A phenylalanine on a target helix, with arginines close by in the same helix, was the most distinctive feature of the site studied here. The target was the ribonuclease P protein component from a member of the Parcubacteria group, and the binder was a 71-residue minibinder. No binding was measured: structures and effects alike were the output of a structure prediction model.

Target sequence: MLKKTLRLSRADLDAFFRKRSKFAAGKLVSARFAENNLKYSRFAFVASFEDKQKKKGRAVLRNLLRRRISEIIRIMSENVKAGLDIVFFIKLKNQKAPAHEDLKEDILYVLSKSHLSRSIL

Starting binder sequence: DEPITDDDLEFLAEVLGALAEAESIDELRRTAAEVFKEIRDNPDLSPEIKRLFASLARDFIGAMLERLENQ

Computed backbone of the complex, before any changes:
Amino acid sequence: MLKKTLRLSRADLDAFFRKRSKFAAGKLVSARFAENNLKYSRFAFVASFEDKQKKKGRAVLRNLLRRRISEIIRIMSENVKAGLDIVFFIKLKNQKAPAHEDLKEDILYVLSKSHLSRSIL
Amino acid sequence: DEPITDDDLEFLAEVLGALAEAESIDELRRTAAEVFKEIRDNPDLSPEIKRLFASLARDFIGAMLERLENQ
Repeated sequence: MLKKTLRLSRADLDAFFRKRSKFAAGKLVSARFAENNLKYSRFAFVASFEDKQKKKGRAVLRNLLRRRISEIIRIMSENVKAGLDIVFFIKLKNQKAPAHEDLKEDILYVLSKSHLSRSIL
Repeated sequence: DEPITDDDLEFLAEVLGALAEAESIDELRRTAAEVFKEIRDNPDLSPEIKRLFASLARDFIGAMLERLENQ
């Protein structure tokens, strides 16, 4: 789980979406990012579900996704440029979380495409 | 400024996800037309949020064009 200071609050999100900012589009995950004036970067994610009729199990799936994304960001956090607010977007297909490795690879891709990582190869 | 709700954010993720599924510029164009219509016609979005989300969708379409041109 990310430290509390590394998470964007609801009020932070309101301001974030009204800032001038940029997108990077991955196949599973996309990211929007903007400069903040802090010495560290902050993160949030937003999930939606493909089948609007199937609402059962969404909370469990959303919590699983939150844990996996937080773990990926925690492991990678020293490689992310400081001073950015970053919001990840994901649309879940078939009410299933993507494989962890696929999610990790796509997060790395979007970070590299938007110059969000210090060590992208 | 109108607060962005959790339902608004879920809708945003849905329309961006639809755009992200495009595998060609033609498919992106067709999906974009549908997305802008869905934003315009969504009764749960305020006019300010509609303008904001339309702007975000335009930015995302730019990112998708870059991705599709590099594949």

That phenylalanine is the target's F17. Together with F23, V46 and F89 on neighboring strands it formed a greasy surface, bordered by the basic residues R10, R18, R32, R58 and R62. In the starting model, the binder's helix 1 placed L9, L12, A13 and L16 on the greasy surface, with the acids D6, E10, E14 and E21 facing basic residues. Helix 3 added L52, L56, D59, F60 and A63, and the N-terminal loop lay near R18 and D14. This design was the first baseline.

### Variant 1: E2I/A13F/E14L

If the E2I/A13F/E14L substitutions were made, the binder was predicted to bind the target far worse. In the baseline, A13 on helix 1 sat against V46, and E14 formed a salt bridge with K52. F13 spread over F17, V46 and F89, while L14 touched K52 but lost both the salt bridge and a backbone hydrogen bond to S48. I2 kept its backbone hydrogen bond to R18. Phenylalanine is much larger than alanine, so crowding on helix 1 was a plausible cause, though the three changes were not separated. The baseline was unchanged.

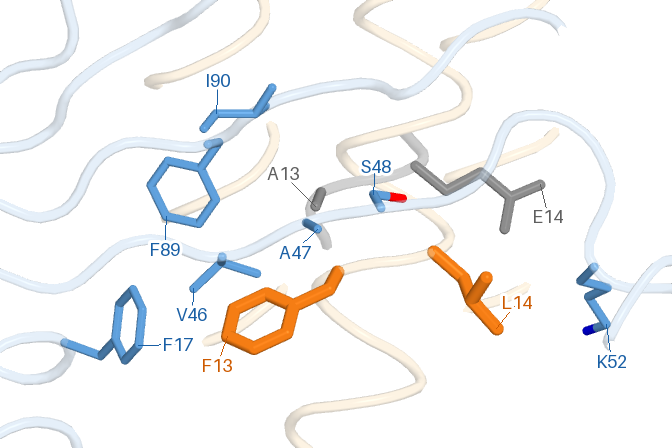
Close-up of A13F and E14L, with the old side chains gray, the new ones orange and target residues F17, V46, A47, S48, K52, F89 and I90 blue. Throughout, dashed lines are the polar contacts of just the one model drawn; the text goes by what most predictions agree on, which may be fewer bonds.

### Variant 2: D1H/A20Q

Model output for D1H/A20Q: improved binding to the target. In the loop, D1 had paired its charge with R18; H1 still lay against R18 but lost the salt bridge. Late in helix 1, A20 had only grazed G26. The Q20 side chain formed hydrogen bonds to the backbone of G26 and V29 and rested on K27. A polar side chain able to reach exposed backbone probably helped, although the histidine's share was not isolated. Both substitutions were carried forward into a new baseline.

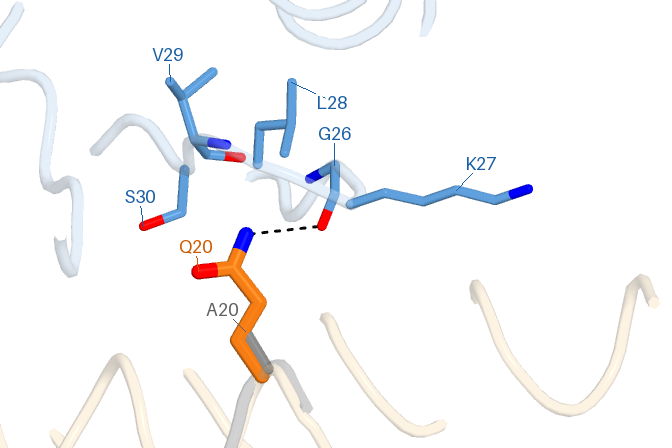
Close-up of A20Q beside target residues G26, K27, L28, V29 and S30.

### Variant 3: H1Q/E14A/L56I

H1Q/E14A/L56I was logged with predicted affinity for the target maintained. Q1 stayed against R18. A14 gave up the salt bridge with K52 but kept the backbone hydrogen bond to S48. On helix 3, I56 held F17 and R32 and also reached F23. Isoleucine is close to leucine in size and greasiness, which fits the small effect. The result suggested that the E14 charge was not essential, unless another change offset its loss. The baseline stood.

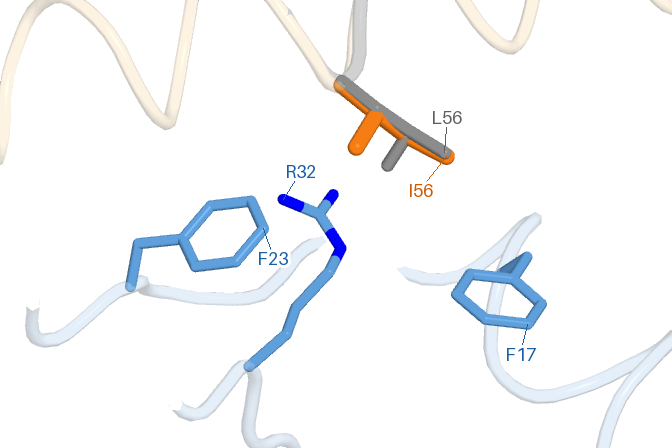
Close-up of L56I beside target residues F17, F23 and R32.

### Variant 4: D6E/E14F/L56I

If D6E/E14F/L56I was made, the binder was predicted to bind the target about equally well. D6, at the start of helix 1, had formed a salt bridge with R10; E6 merely came near it. F14 replaced the charge pairing with K52 by broad contact with E50, K52 and K91, and kept the backbone hydrogen bond to S48. I56 again added F23. An aromatic ring can lie against the greasy part of lysine side chains, which may explain why the lost charge was tolerated. None of these changes was carried forward.

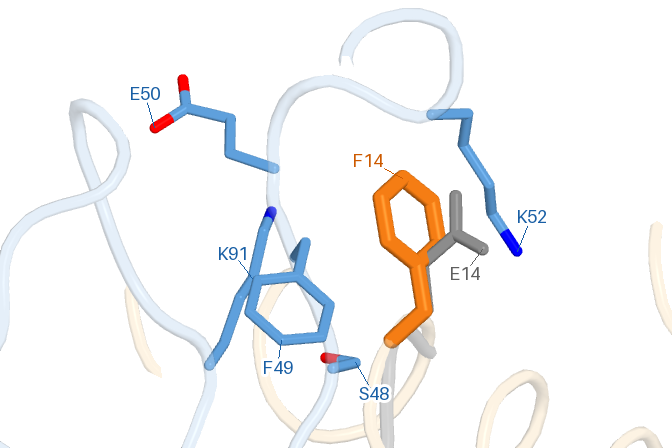
Close-up of E14F beside target residues S48, F49, E50, K52 and K91.

### Variant 5: D6E/L56I

Model output for D6E/L56I: essentially unaltered binding to the target. This was the previous variant without its change at position 14. Here E6 kept the salt bridge with R10, and I56 touched F17, F23 and R32, while D59 lost its contact with F23. Both substitutions preserved the character of the side chain, acidic in one case and greasy in the other, consistent with the flat result. The baseline remained in place.

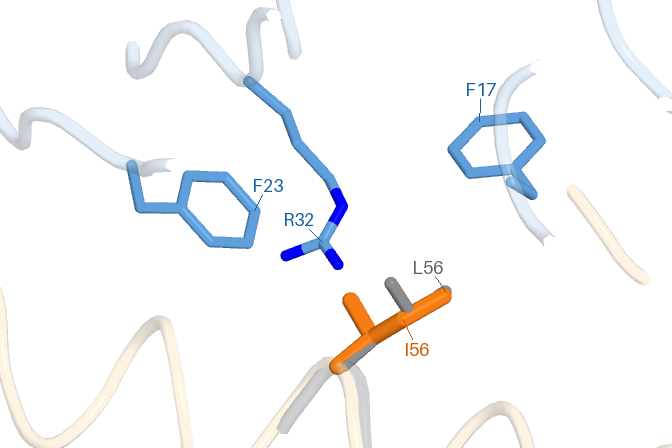
Close-up of L56I, here made alongside D6E, with target residues F17, F23 and R32.

### Variant 6: L12I/F60L/R67A

L12I/F60L/R67A was logged with predicted affinity for the target much worsened. In the middle of helix 1, L12 had bridged F17 and F89; I12 kept only F89. On helix 3, L60 held F23 and A25 but lost the contact F60 had made with S30. A67 could not replace the side-chain hydrogen bond from R67 to the backbone of G26. Smaller or differently shaped greasy residues probably filled the surface less well, but the contacts did not show which change mattered most. The baseline was retained.

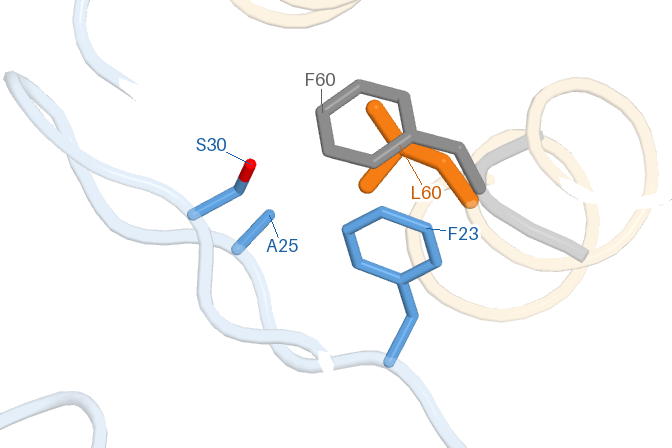
Close-up of F60L beside target residues F23, A25 and S30.

### Variant 7: A13Q/G17D/D59Y

If A13Q/G17D/D59Y was made, the binder was predicted to bind the target far worse. The baseline had A13 on V46, G17 close to K91 without firm contact, and D59 in a salt bridge with R32. The model found no reliable placement for the variant, so there were no new contacts to interpret. Q13 would put a polar group against a greasy surface, and Y59 would remove the charge facing R32; either could have contributed. The baseline did not change.

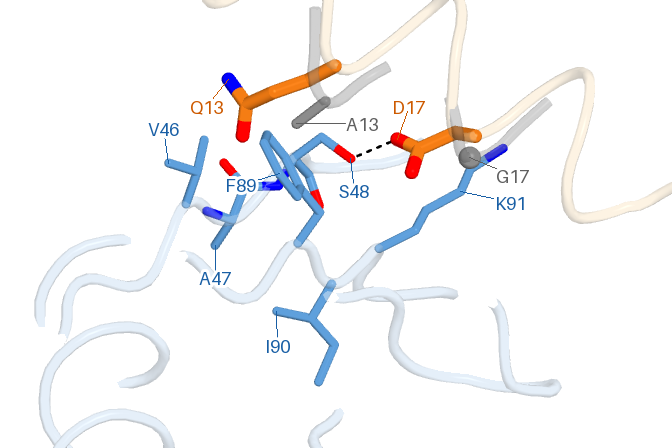
Close-up of A13Q and G17D beside target residues V46, A47, S48, F89, I90 and K91.

### Variant 8: Q20H/E48D/R67E

Model output for Q20H/E48D/R67E: binding to the target about unaltered. The H20 side chain kept a hydrogen bond to the backbone of G26 and touched V29 and S30. On helix 3, D48 preserved the salt bridge with R18. E67 left G26 and turned to Y109 and K113 on the target. Position 20 remained polar and position 48 acidic, which may account for the steady prediction. The baseline was kept.

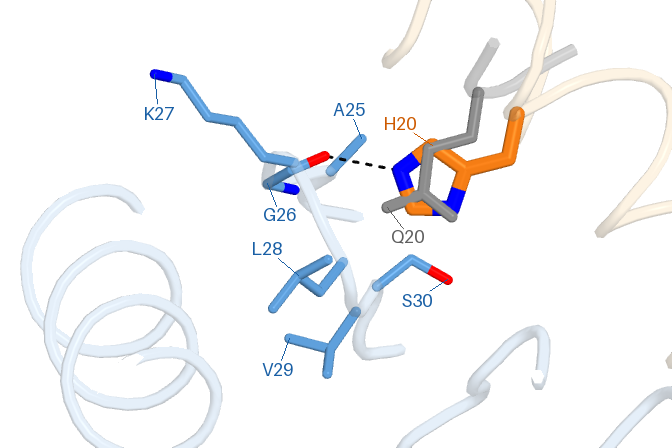
Close-up of Q20H beside target residues A25, G26, K27, L28, V29 and S30.

### Variant 9: E10L/E14L/A63K

E10L/E14L/A63K was logged with predicted affinity for the target much worsened. E10 had touched S48 and formed a salt bridge with R58, E14 had paired with K52, and A63 had rested on F23. No dependable pose emerged for the variant. The changes removed two acids from a basic region and placed a lysine at a greasy contact, a poor match in charge and polarity. Which of them did the damage was not resolved, and the baseline stayed the same.

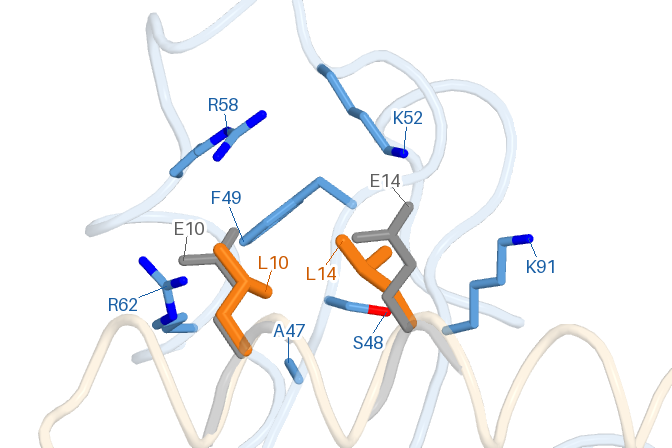
Close-up of E10L and E14L, the variant laid onto the earlier design's pose, with target residues A47, S48, F49, K52, R58, R62 and K91.

### Variant 10: Q20H/L56I

If Q20H/L56I was made, the binder was predicted to bind the target about equally well. H20 kept its side-chain hydrogen bond to the backbone of G26, lost the one to V29, and touched V29 and S30 instead. I56 again covered F17, F23 and R32. Each replacement stayed close to the original in polarity, which fits the small effect. Neither was adopted.

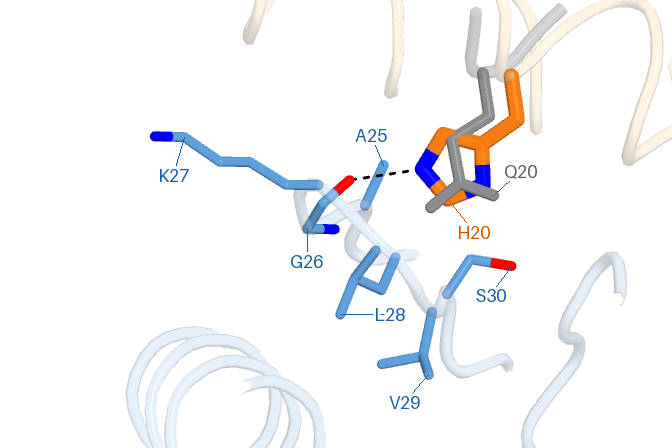
Close-up of Q20H, here made alongside L56I, with target residues A25, G26, K27, L28, V29 and S30.

### Variant 11: A18G/L56V/F60K

Model output for A18G/L56V/F60K: impaired binding to the target. G18, like A18, only approached K91. V56 kept F23 and R32 but not F17. K60 still touched F23 and gained a hydrogen bond to S30, but lost A25. Elsewhere, L12 lost F89 and L16 lost F23. The smaller valine and the charged lysine probably weakened the greasy packing, though their effects were not separated. The baseline was left as it was.

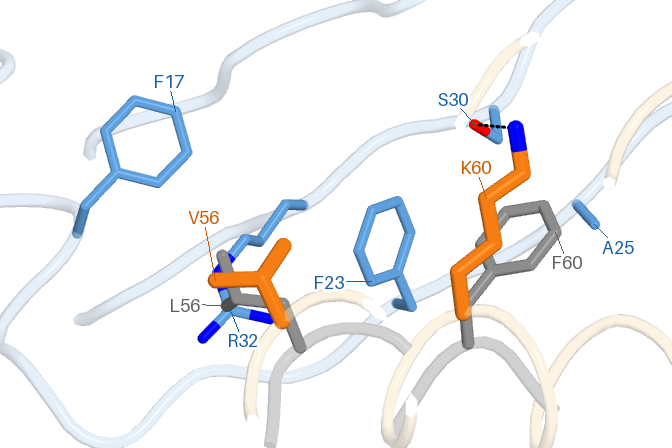
Close-up of L56V and F60K beside target residues F17, F23, A25, S30 and R32.

### Variant 12: E2T/D6E/E48D

E2T/D6E/E48D was logged with predicted affinity for the target roughly maintained. T2 kept the loop's backbone hydrogen bond to R18, a contact that does not depend on the side chain. E6 only came near R10, while D48 held its salt bridge with R18. Retained negative charge at positions 6 and 48 was a likely reason for the small effect. The baseline carried on unchanged.

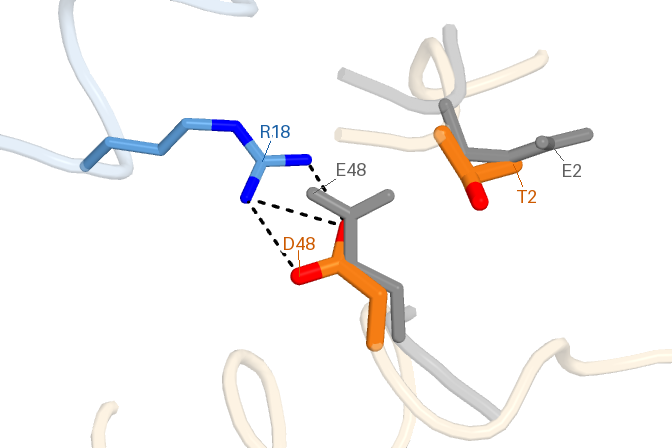
Close-up of E2T and E48D beside target residue R18.

### Variant 13: L12K/A13V/E21S

If L12K/A13V/E21S was made, the binder was predicted to bind the target far worse. L12 had packed against F17 and F89, A13 against V46, and E21, near the end of helix 1, had formed salt bridges with K91 and K93. The model gave no trustworthy pose for the variant. K12 would bring a charge to the aromatic surface, and S21 would remove one facing two lysines, so both were plausible contributors. The baseline was not replaced.

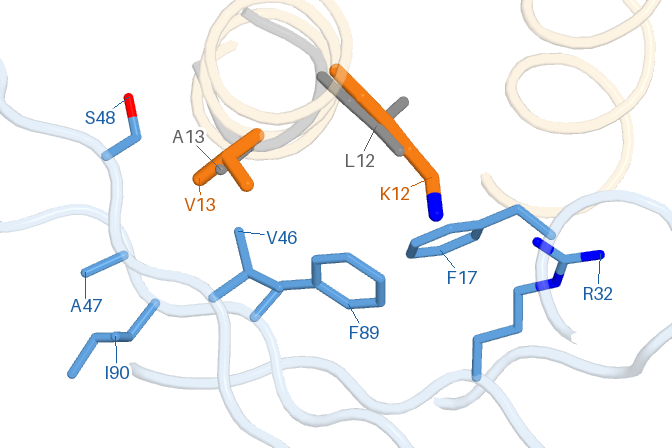
Close-up of L12K and A13V beside target residues F17, R32, V46, A47, S48, F89 and I90.

### Variant 14: E14F/E34R/A63T

Model output for E14F/E34R/A63T: improved binding to the target. F14 exchanged the salt bridge with K52 for wide contact with E50, K52 and K91, and kept the backbone hydrogen bond to S48. T63 held F23 and added A24. R34, on helix 2, had no steady target contact, as with E34 before it. Extra contact area at positions 14 and 63 may have helped, but E14F had brought no clear gain in variant 4, so the credit could not be assigned. All three substitutions were carried forward, joining H1 and Q20 in the baseline.

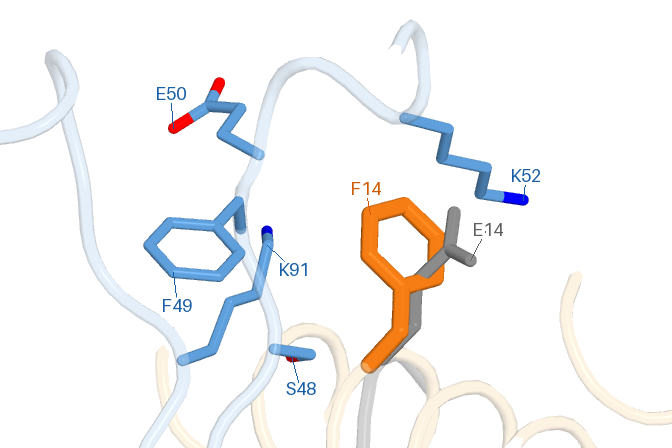
Close-up of E14F, here made alongside E34R and A63T, with target residues S48, F49, E50, K52 and K91.

### Variant 15: H1E/E10S/Q20W

H1E/E10S/Q20W was logged with predicted affinity for the target much worsened. The binder settled in a different pose. E1 had no steady contact, and S10 lost the salt bridge with R62, its side chain instead bonding to the backbone of R62 and R66. W20 left G26 and V29 and covered F17, V46 and F89. A large aromatic residue at position 20 may have competed for the greasy surface, but the three changes were not separated. The baseline was preserved.

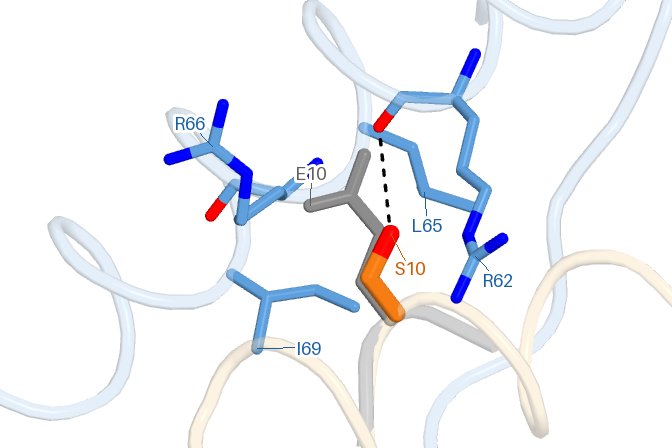
Close-up of E10S, the old binder laid onto the new pose, with target residues R62, L65, R66 and I69.

### Variant 16: G17E/Q20I/D59V

If G17E/Q20I/D59V was made, the binder was predicted to bind the target far worse. No credible pose was obtained. I20 could not make the side-chain hydrogen bonds that Q20 had made to the backbone of G26 and V29, and V59 could not form the salt bridge between D59 and R32. Those losses of polarity and charge were likely contributors; the role of E17 was unclear. The baseline held.

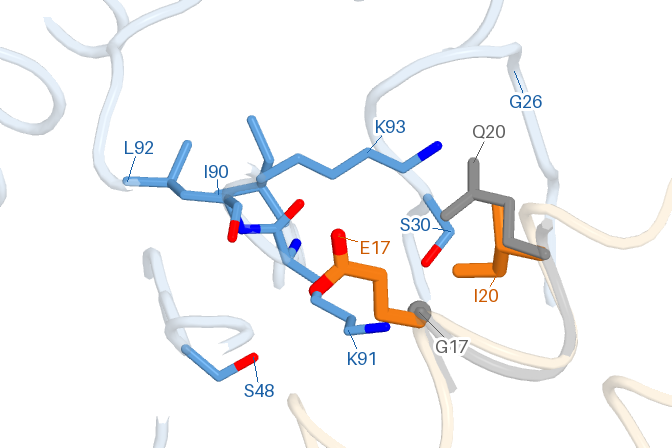
Close-up of G17E and Q20I, the variant laid onto the earlier design's pose, with target residues G26, S30, S48, I90, K91, L92 and K93.

### Variant 17: H1T/L9W/E48W

Model output for H1T/L9W/E48W: impaired binding to the target. T1 gained a hydrogen bond to R18, and W9 kept F17 and V46 while adding L13. W48 rested on R18 but lost the salt bridge. The loop also suffered: E2 lost its backbone bond to R18, and I4 lost its backbone bond to D14 and its contact with F17. The bulk of two tryptophans may have disturbed this end of the interface. The baseline was unaltered.

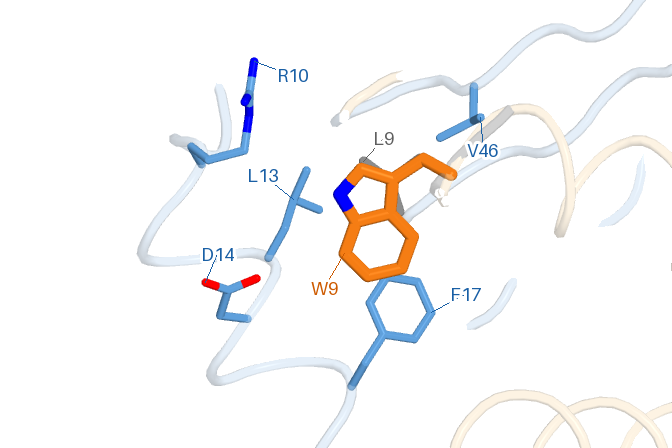
Close-up of L9W beside target residues R10, L13, D14, F17 and V46.

### Variant 18: H1D/P3K

H1D/P3K was logged with predicted affinity for the target about maintained. This returned position 1 to its starting residue, yet D1 now had no steady contact, whereas H1 had lain against R18. P3 and K3 both only came near D14. Such weak contacts at the chain end probably contributed little, although K3 could have masked a small cost from D1. The baseline stayed put.

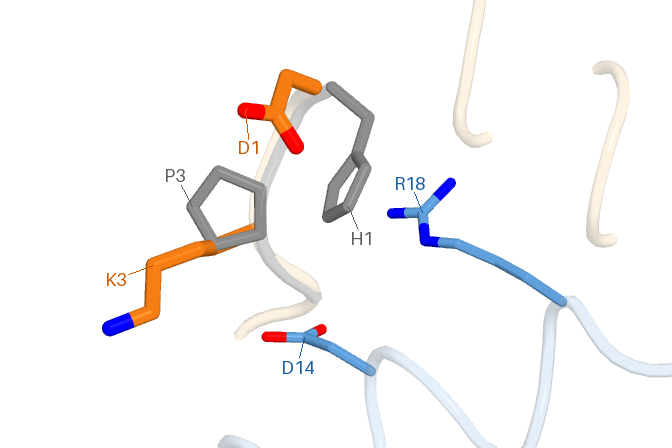
Close-up of H1D and P3K beside target residues D14 and R18.

### Variant 19: P3S/R67V

If P3S/R67V was made, the binder was predicted to bind the target about equally well. S3 approached D14 much as P3 had. V67 lost the side-chain hydrogen bond to the backbone of G26 and found no steady replacement. That bond therefore appeared to add little in the model, unless S3 compensated. Neither change was adopted.

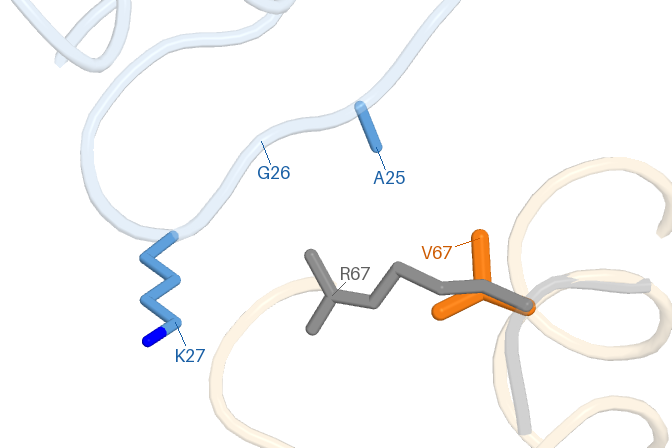
Close-up of R67V beside target residues A25, G26 and K27.

### Final design

The best design was the baseline set by variant 14. It carried D1H, E14F, A20Q, E34R and A63T relative to the start, and was predicted to bind better than the starting design.

Final binder sequence: HEPITDDDLEFLAFVLGALQEAESIDELRRTAARVFKEIRDNPDLSPEIKRLFASLARDFIGTMLERLENQ

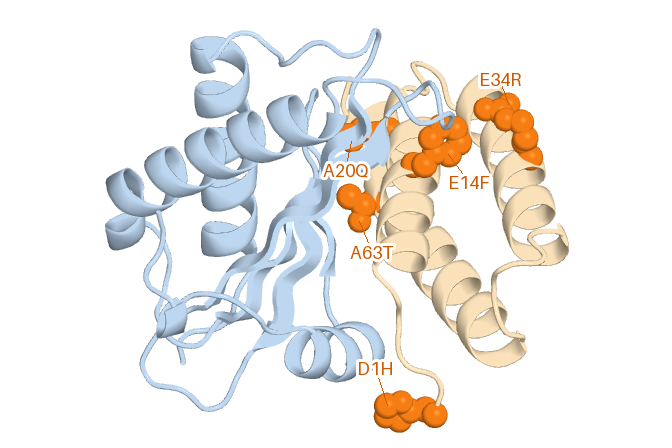
The whole final complex, with the target pale blue, the binder pale orange and the side chains that differ from the start shown as orange spheres.

### What this target wants from a binder

The predictions favored a greasy helix 1 face against F17, V46 and F89. Leucine at 9 and 12 and a small alanine at 13 served best among the residues tried, though every replacement there was tested in company. On helix 3, leucine or isoleucine suited position 56, and phenylalanine remained the safest choice at 60, facing F23, A25 and S30.

Around that surface, the basic residues called for acids: aspartate or glutamate at 6 for R10 and at 48 for R18, glutamate at 10 for R58 and R62 and at 21 for K91 and K93, and aspartate at 59 for R32. Position 14 was more flexible, accepting glutamate, alanine or phenylalanine, while both variants with leucine there fared far worse alongside other changes. Position 20 favored a polar side chain, glutamine or histidine, that could reach the backbone of G26. Threonine or alanine fitted position 63.

The predictions advised against lysine on the greasy face, bulk or polarity at 13, acids at 17, and tryptophan or isoleucine at 20, with the caution that none of these was tested alone. Positions 1, 3 and 67 tolerated several changes and seemed less promising places to seek gains.